User: The target is a peptidase M41 domain-containing protein from Chryseobacterium, possibly just one domain of it: MTFIEKNIDEIRKIFFHELGHFIAYKFSSKDIEGFKIGEIKITKCPPCKNGFGGHITPILPADFDNKSRLSPERLAHSFTNNYFGCIFQILLTDSEQHLELCMQDYGQLDQRKVNDNLMSYQLISKTYDIADHFYGLCDNLRKENFDTLKNLDLEKLLSDTNEEISVNIDYLEKDSHSFIDSFHEIYHKQLKVLTEIISLKR

The starting binder is a nanobody: QVQLQESGGGLVQAGGSLRLSCAASGSLSEFFSVGWYRQAPGKQRELVAVIMARSSVYADSVKGRFTISRDNAKNTVYLQMDSLRPEDTAVYYCNALDLSNAGSEYWGQGTQVTVSS

The predicted pose of the binder on its target:
Amino acid sequence: MTFIEKNIDEIRKIFFHELGHFIAYKFSSKDIEGFKIGEIKITKCPPCKNGFGGHITPILPADFDNKSRLSPERLAHSFTNNYFGCIFQILLTDSEQHLELCMQDYGQLDQRKVNDNLMSYQLISKTYDIADHFYGLCDNLRKENFDTLKNLDLEKLLSDTNEEISVNIDYLEKDSHSFIDSFHEIYHKQLKVLTEIISLKR
Amino acid sequence: QVQLQESGGGLVQAGGSLRLSCAASGSLSEFFSVGWYRQAPGKQRELVAVIMARSSVYADSVKGRFTISRDNAKNTVYLQMDSLRPEDTAVYYCNALDLSNAGSEYWGQGTQVTVSS
Repeated sequence: MTFIEKNIDEIRKIFFHELGHFIAYKFSSKDIEGFKIGEIKITKCPPCKNGFGGHITPILPADFDNKSRLSPERLAHSFTNNYFGCIFQILLTDSEQHLELCMQDYGQLDQRKVNDNLMSYQLISKTYDIADHFYGLCDNLRKENFDTLKNLDLEKLLSDTNEEISVNIDYLEKDSHSFIDSFHEIYHKQLKVLTEIISLKR
Repeated sequence: QVQLQESGGGLVQAGGSLRLSCAASGSLSEFFSVGWYRQAPGKQRELVAVIMARSSVYADSVKGRFTISRDNAKNTVYLQMDSLRPEDTAVYYCNALDLSNAGSEYWGQGTQVTVSS
């Protein structure tokens, strides 16, 4: 058995988490000039929880960095990315776990980024409103069919080395394209609502 | 296809109260969000309040005076409007968003609220 086959349950879980980030970045890259999707990697990390960590490295435009104030729409893209890792992990593994618990576990770094933006943009009073938006989104999406993503051929997409497991982005984009196109209306309608929540004064 | 029907609008004196209702032909518990928008003559439609699974969000201009609530058994969302002002005069629209069917958005026909000084 290959290393991937021996560890497939945890690798799938982490891959689906990073796939969630990839999906959010795909839509951000369509809407935000200069935004690009980099690499997805799963790191063999004995000290990490369950022995693995994942990350995705986007290329951000200069006006999307920490020194530039994000518009409410761009901030909505950022919150969406932070939650989509756990959302798609839950959806694609058919987990009954509440999204909040995933954000305290697999999504700890994502939750930290949410908290940093809540503070930096003076949105602490909207903490529950923003979280509840994504809790409701996750519950709504449980009704959708995700077989296209659940059935991705991981042996085709993943390359194992001694130090890390790399994702073939070209194959991922090709194999996920139809789902991403079908998700377009859902993504932008939820983004519009979130943008309104961010824009309302308390 | 879901139908939304607003009711409860009318003429009221400043300082008075009205309760708007939005009845849905389908299950409100299946919607991602249900909310109220309003449009005054010559102005753009603006968000008044939205209710989600656990929380409600209000425009600053109505916070503390308006309350959105939901009765899932009756498939109805309410907007309780207290301490009404002439500036609240508008057509009030119910909006519902269902994200489970490739994203569907529904609007009611609107109900007029007129607040006299």

Where does it sit?

Expert: On a mostly helical surface. Binder F32, in CDR1, rests against target H133, G136, L137 and V193. CDR2 lies by target D132, CDR3 spans target N140 to K189, and the framework reaches target E196, L200 and K201. Numbering is sequential along each chain, not by an antibody scheme. None of these binders has been made or tested; all structures and outcomes are computed.

User: The first candidate is A59Y+G103Y. Binder A59, in CDR2, grazes target L200, and G103, in CDR3, has a backbone hydrogen bond with target K189. Up, down or flat: how does binding respond?

Expert: Down, and the predicted drop is large. No reliable bound arrangement emerges, so there are no new contacts to read. Two bulky rings replace tiny residues, which suggests crowding, but either edit could be responsible. The starting design remains the current lead.

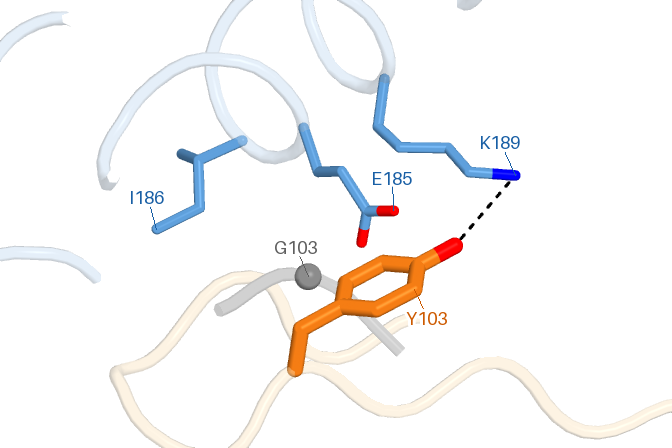
G103Y is shown near target E185, I186 and K189, with the old side chain gray, the new one orange and target residues blue. Throughout, dashed lines are the polar contacts of just the one model drawn; the text counts only contacts that most of the models share.

User: Take R54Y+G103A. Binder R54, in CDR2, lies against target D132 with a backbone hydrogen bond, and G103 has its bond to target K189. Can you tell me whether this damages the interface?

Expert: No, it is predicted to benefit binding greatly. Y54 lies along target D132, Y135, G136 and D139, hydrogen bonding to D139, while A103 nestles against target E185, I186 and K189. Binder E105 gains a salt bridge with target K189, though binder S55 and L99 lose backbone bonds and M52 leaves target H133. The ring plausibly covers helix surface left open by G136, and alanine may fill a small gap, but their shares cannot be separated. Both edits enter the current lead.

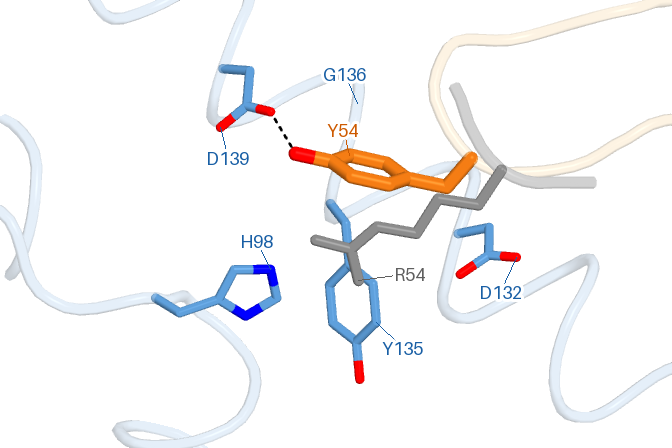
R54Y is shown with target H98, D132, Y135, G136 and D139.

User: Would E105D, which shortens the CDR3 residue bridging to target K189, hurt how the binder sticks?

Expert: Yes, it's predicted to hurt. D105 keeps the salt bridge and rests against K189, so the contacts don't explain the loss. Perhaps the shorter acid reaches the lysine with poorer geometry. E105 stays.

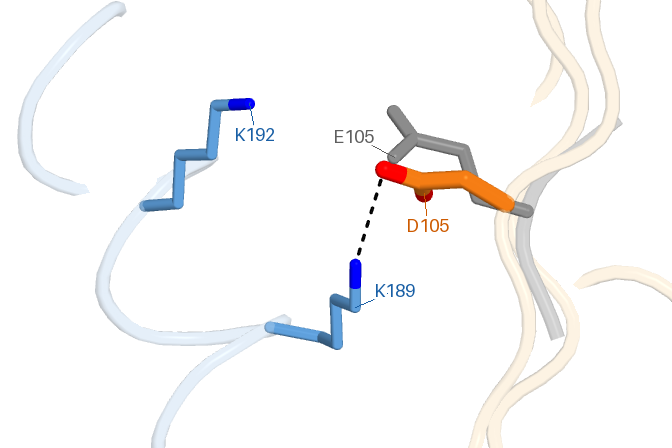
E105D is shown with target K189 and K192.

User: Binder A102, in CDR3, only brushes target E185. Is binding up, down or flat with A102G?

Expert: Up, by prediction. G102 forms a backbone hydrogen bond with target E144. Binder L99 also recovers its backbone bond to target N140 and settles against N140 and Q190. Glycine allows backbone angles that alanine disfavors, which probably lets the loop fit more closely. The current lead takes on A102G.

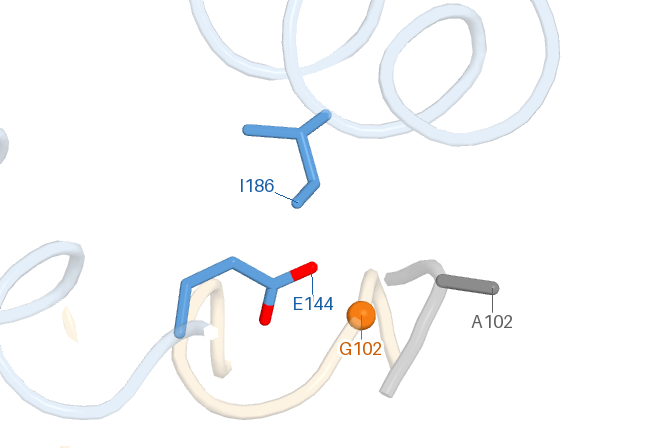
A102G is shown with target E144 and I186.

User: Binder S55, in CDR2, touches target D132 and hydrogen bonds to it. Does S55F damage the interface?

Expert: Yes, binding is expected to suffer. F55 touches target D129, D132, H133 and I197, but the hydrogen bond is gone, and binder M52 shifts from target I197 to V193. A greasy ring beside acidic residues seems a poor trade for a hydroxyl, even with broader contact. S55 stays.

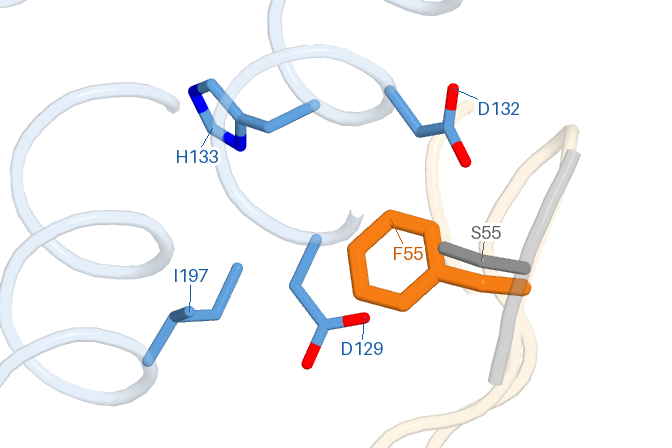
S55F is shown with target D129, D132, H133 and I197.

User: Consider Y54R+E105D. Binder Y54 covers target D132, Y135 and G136 and bonds to D139, while E105 pairs with target K189. Would these edits hurt?

Expert: Yes, they're predicted to hurt badly. R54 makes a salt bridge and a backbone bond with target D132, and D105 still pairs with K189. But the ring's contacts disappear, as do binder L99's packing against target N140 and G102's bond to target E144. E105D alone costs less on an earlier lead, which suggests that losing tyrosine adds to the harm. Neither edit is kept.

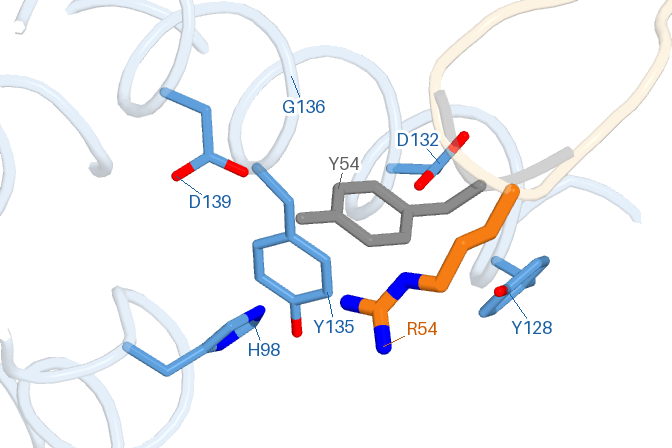
Y54R is shown with target H98, Y128, D132, Y135, G136 and D139.

User: Now A59L+L99S. Binder A59 skims target L200. L99, in CDR3, fits against target N140, I186 and Q190, with a backbone bond to N140. Up, down or flat?

Expert: Down, steeply, in the prediction, with no dependable placement of the binder. Serine would remove leucine's nonpolar bulk, a plausible cause, but enlarging position 59 could also matter. The current lead is unchanged.

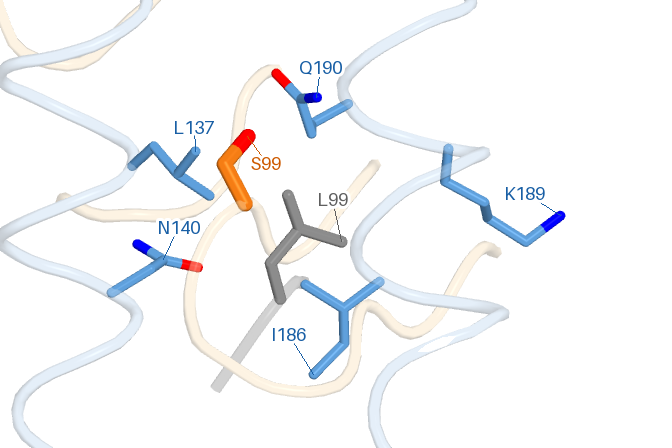
L99S is laid onto the earlier design's pose, with target L137, N140, I186, K189 and Q190.

User: Y54R+N101G replaces the tyrosine bonded to target D139, along with a CDR3 asparagine that has a backbone bond to target E144. Can you tell me whether that damages the interface?

Expert: Yes, predicted binding suffers greatly. G101 keeps the E144 bond. R54 forms a salt bridge with target D139, a hydrogen bond with target H98 and a backbone bond with target D132. Again the ring's packing goes, along with binder L99's packing against target N140 and G102's bond to target E144. Charge pairing may be no substitute for the ring's fit, though this candidate doesn't isolate either edit. Both are dropped.

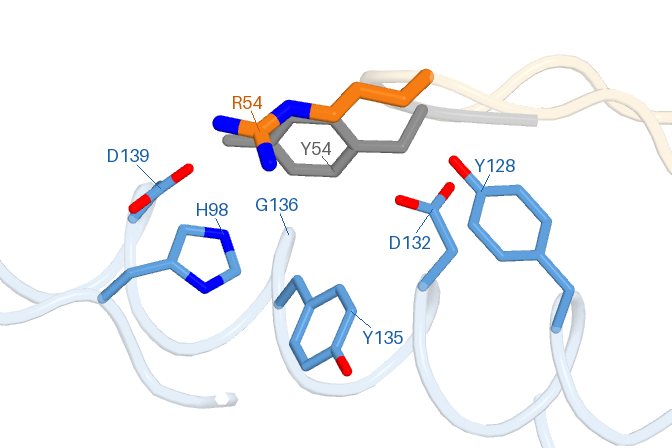
Y54R is shown among target H98, Y128, D132, Y135, G136 and D139.

User: Would S55L, replacing the serine that hydrogen bonds to target D132, hurt how the binder sticks?

Expert: Yes, it's predicted to hurt. L55 touches target D129 and D132 without that bond. Binder M52 again moves from target I197 to V193, and framework Y37 loses its hold on target E196. Together with S55F, this suggests the acidic patch prefers a small hydrogen bond donor. Serine stays.

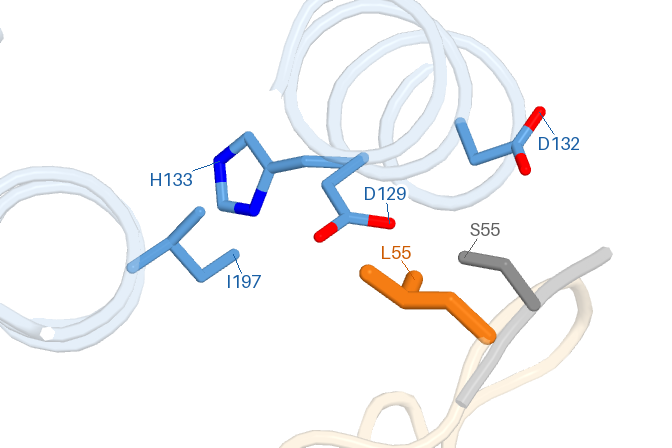
S55L is shown with target D129, D132, H133 and I197.

User: F32Y adds a hydroxyl to the CDR1 ring seated on target H133, G136, L137 and V193. Up, down or flat?

Expert: Down, by a large computed margin. Y32 keeps those neighbors, touches target N140 and hydrogen bonds to target H133. However, binder L99 loses its packing against target N140 and Q190, and G102 loses its bond to target E144. Making room for the hydroxyl may unsettle CDR3 at a cost the new bonding can't repay. F32 stays.

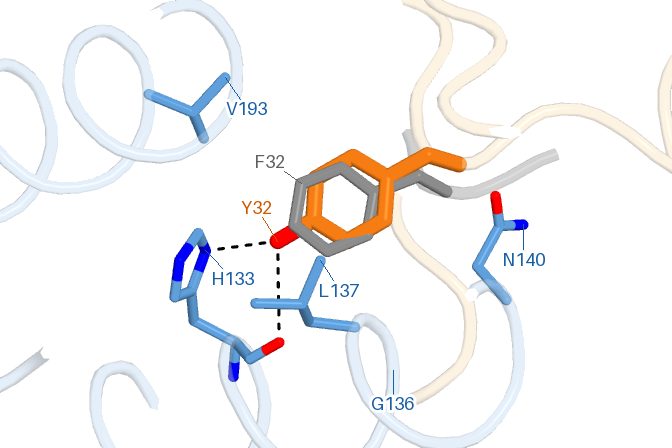
F32Y is shown with target H133, G136, L137, N140 and V193.

User: Binder E105 leans on target K189 and forms a salt bridge with it. Does E105T damage the interface?

Expert: Yes, binding is expected to suffer severely. T105 manages a hydrogen bond to K189, but the charge pair is gone. Binder L99 and S100 also lose their backbone bonds to target N140. With E105D in mind, both negative charge and reach appear to matter. The current lead keeps glutamate.

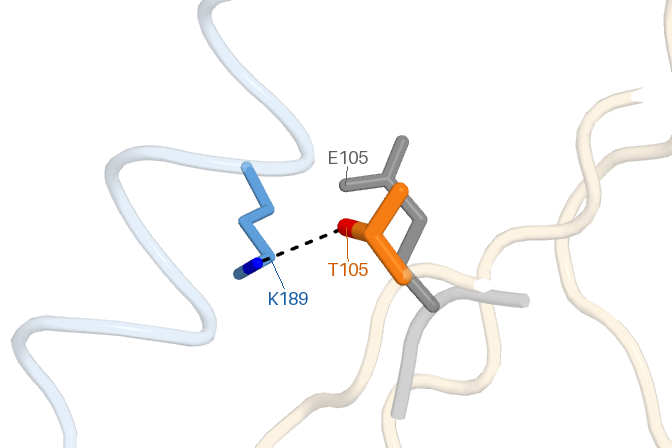
E105T is shown with target K189.

User: Binder L97, in CDR3, also rests against target K189. Would L97W hurt?

Expert: Yes, it's predicted to hurt a great deal. The complex is too uncertain for its contacts to be read. Tryptophan may simply be too large for the space against this helix. L97 stays.

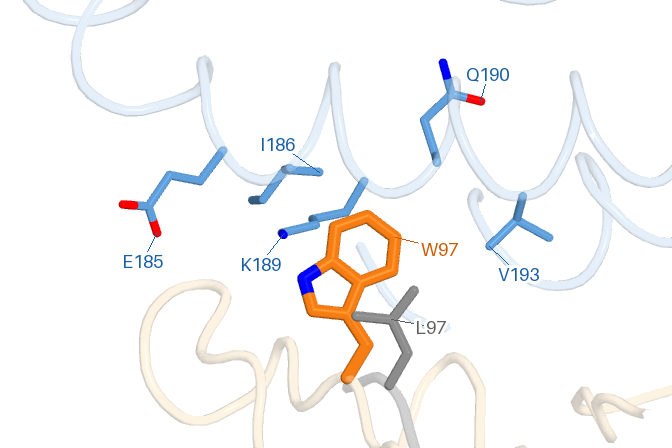
L97W is shown with target E185, I186, K189, Q190 and V193.

User: How about Y54W+N101L? Binder Y54 lies along the helix and bonds to target D139, and N101 has its backbone bond to target E144. Up, down or flat?

Expert: Down, sharply, as modelled. W54 makes only glancing contact with target D132, and L101 leaves E144 for target F183 and I186. CDR3 gains contacts with target K189, but binder E30 loses its salt bridge to target K143, and F32 loses touch with target V193. The binder seems to shift, whether from the larger ring, the leucine's pull toward nonpolar neighbors, or both. Neither edit is kept.

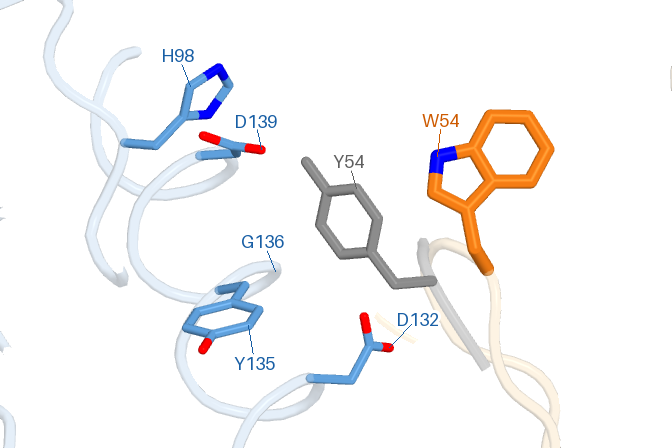
Y54W is shown with target H98, D132, Y135, G136 and D139.

User: Binder M52, in CDR2, sits against target I197. Can you tell me whether M52L damages the interface?

Expert: No, it is predicted to benefit binding. L52 rests on target H133 instead. Binder Y54 and S55 gain backbone bonds to target D132, although S55 loses its packing there. The shorter, branched side chain may seat CDR2 better on the helix. M52L joins the current lead.

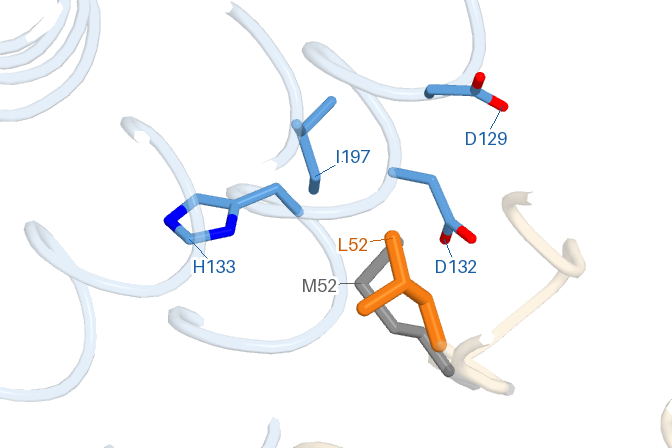
M52L is shown with target D129, D132, H133 and I197.

User: Would N101G alone hurt, given binder N101's backbone bond to target E144?

Expert: No, no real effect is predicted. G101 keeps that bond, which evidently needs no side chain. This points to Y54R as the likely cause of the drop with Y54R+N101G, although that candidate lacks M52L. The current lead keeps N101.

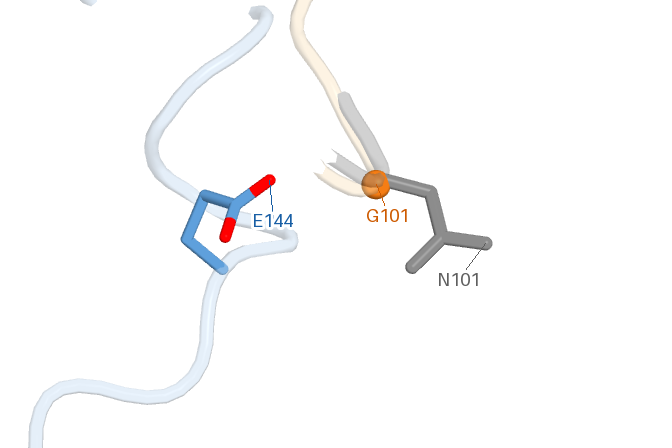
N101G is shown with target E144.

User: Binder F32 contacts target H133, G136, L137 and V193, and has a backbone bond to target N140. Is binding up, down or flat with F32V?

Expert: Down, far down in the prediction, and no trustworthy bound structure results. Valine is probably too short to fill the space the ring occupies. Since tyrosine also fares poorly, the site seems closely matched to phenylalanine, which stays.

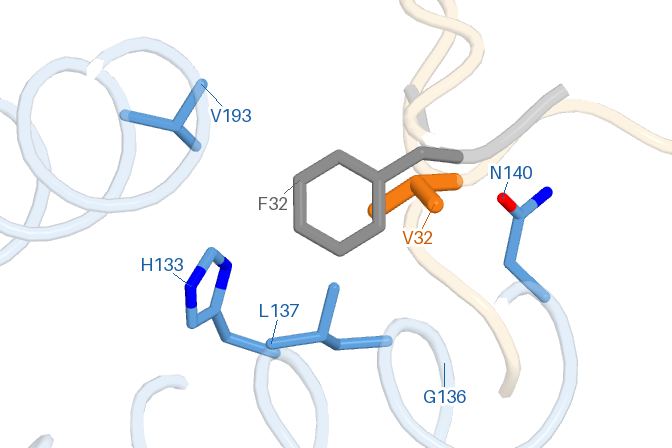
F32V is shown with target H133, G136, L137, N140 and V193.

User: Which design comes out best overall?

Expert: The one carrying M52L+R54Y+A102G+G103A. It is predicted to bind far better than the start, and its interface is modelled with confidence.

Its sequence is: QVQLQESGGGLVQAGGSLRLSCAASGSLSEFFSVGWYRQAPGKQRELVAVILAYSSVYADSVKGRFTISRDNAKNTVYLQMDSLRPEDTAVYYCNALDLSNGASEYWGQGTQVTVSS

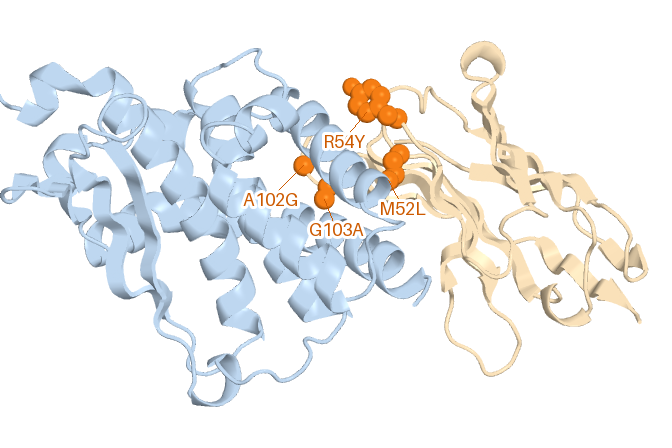
The whole final complex is shown with the target pale blue, the binder pale orange and the side chains that differ from the start as orange spheres.

User: So what does this target want from a binder?

Expert: The predictions favor phenylalanine at binder position 32, against target H133, G136, L137 and V193. In CDR2, they favor leucine at 52 by target H133, tyrosine at 54 reaching target D139, and a small polar serine at 55 for target D132.

In CDR3, they favor a loop that makes backbone bonds with target N140 and E144, with glycine at 102 and a small residue such as alanine at 103. The best design keeps leucines at 97 and 99 for packing, and glutamate at 105 for target K189. Position 101 tolerates glycine.

They disfavor tyrosine or valine at 32, large nonpolar residues at 55, tryptophan at 97, and a shorter or neutral residue at 105. Arginine or tryptophan at 54, bulk at 59 or 103, serine at 99 and leucine at 101 are also suspect, though each appears only in paired edits. Across this surface, added local contacts tend not to improve predicted binding when neighboring residues lose theirs.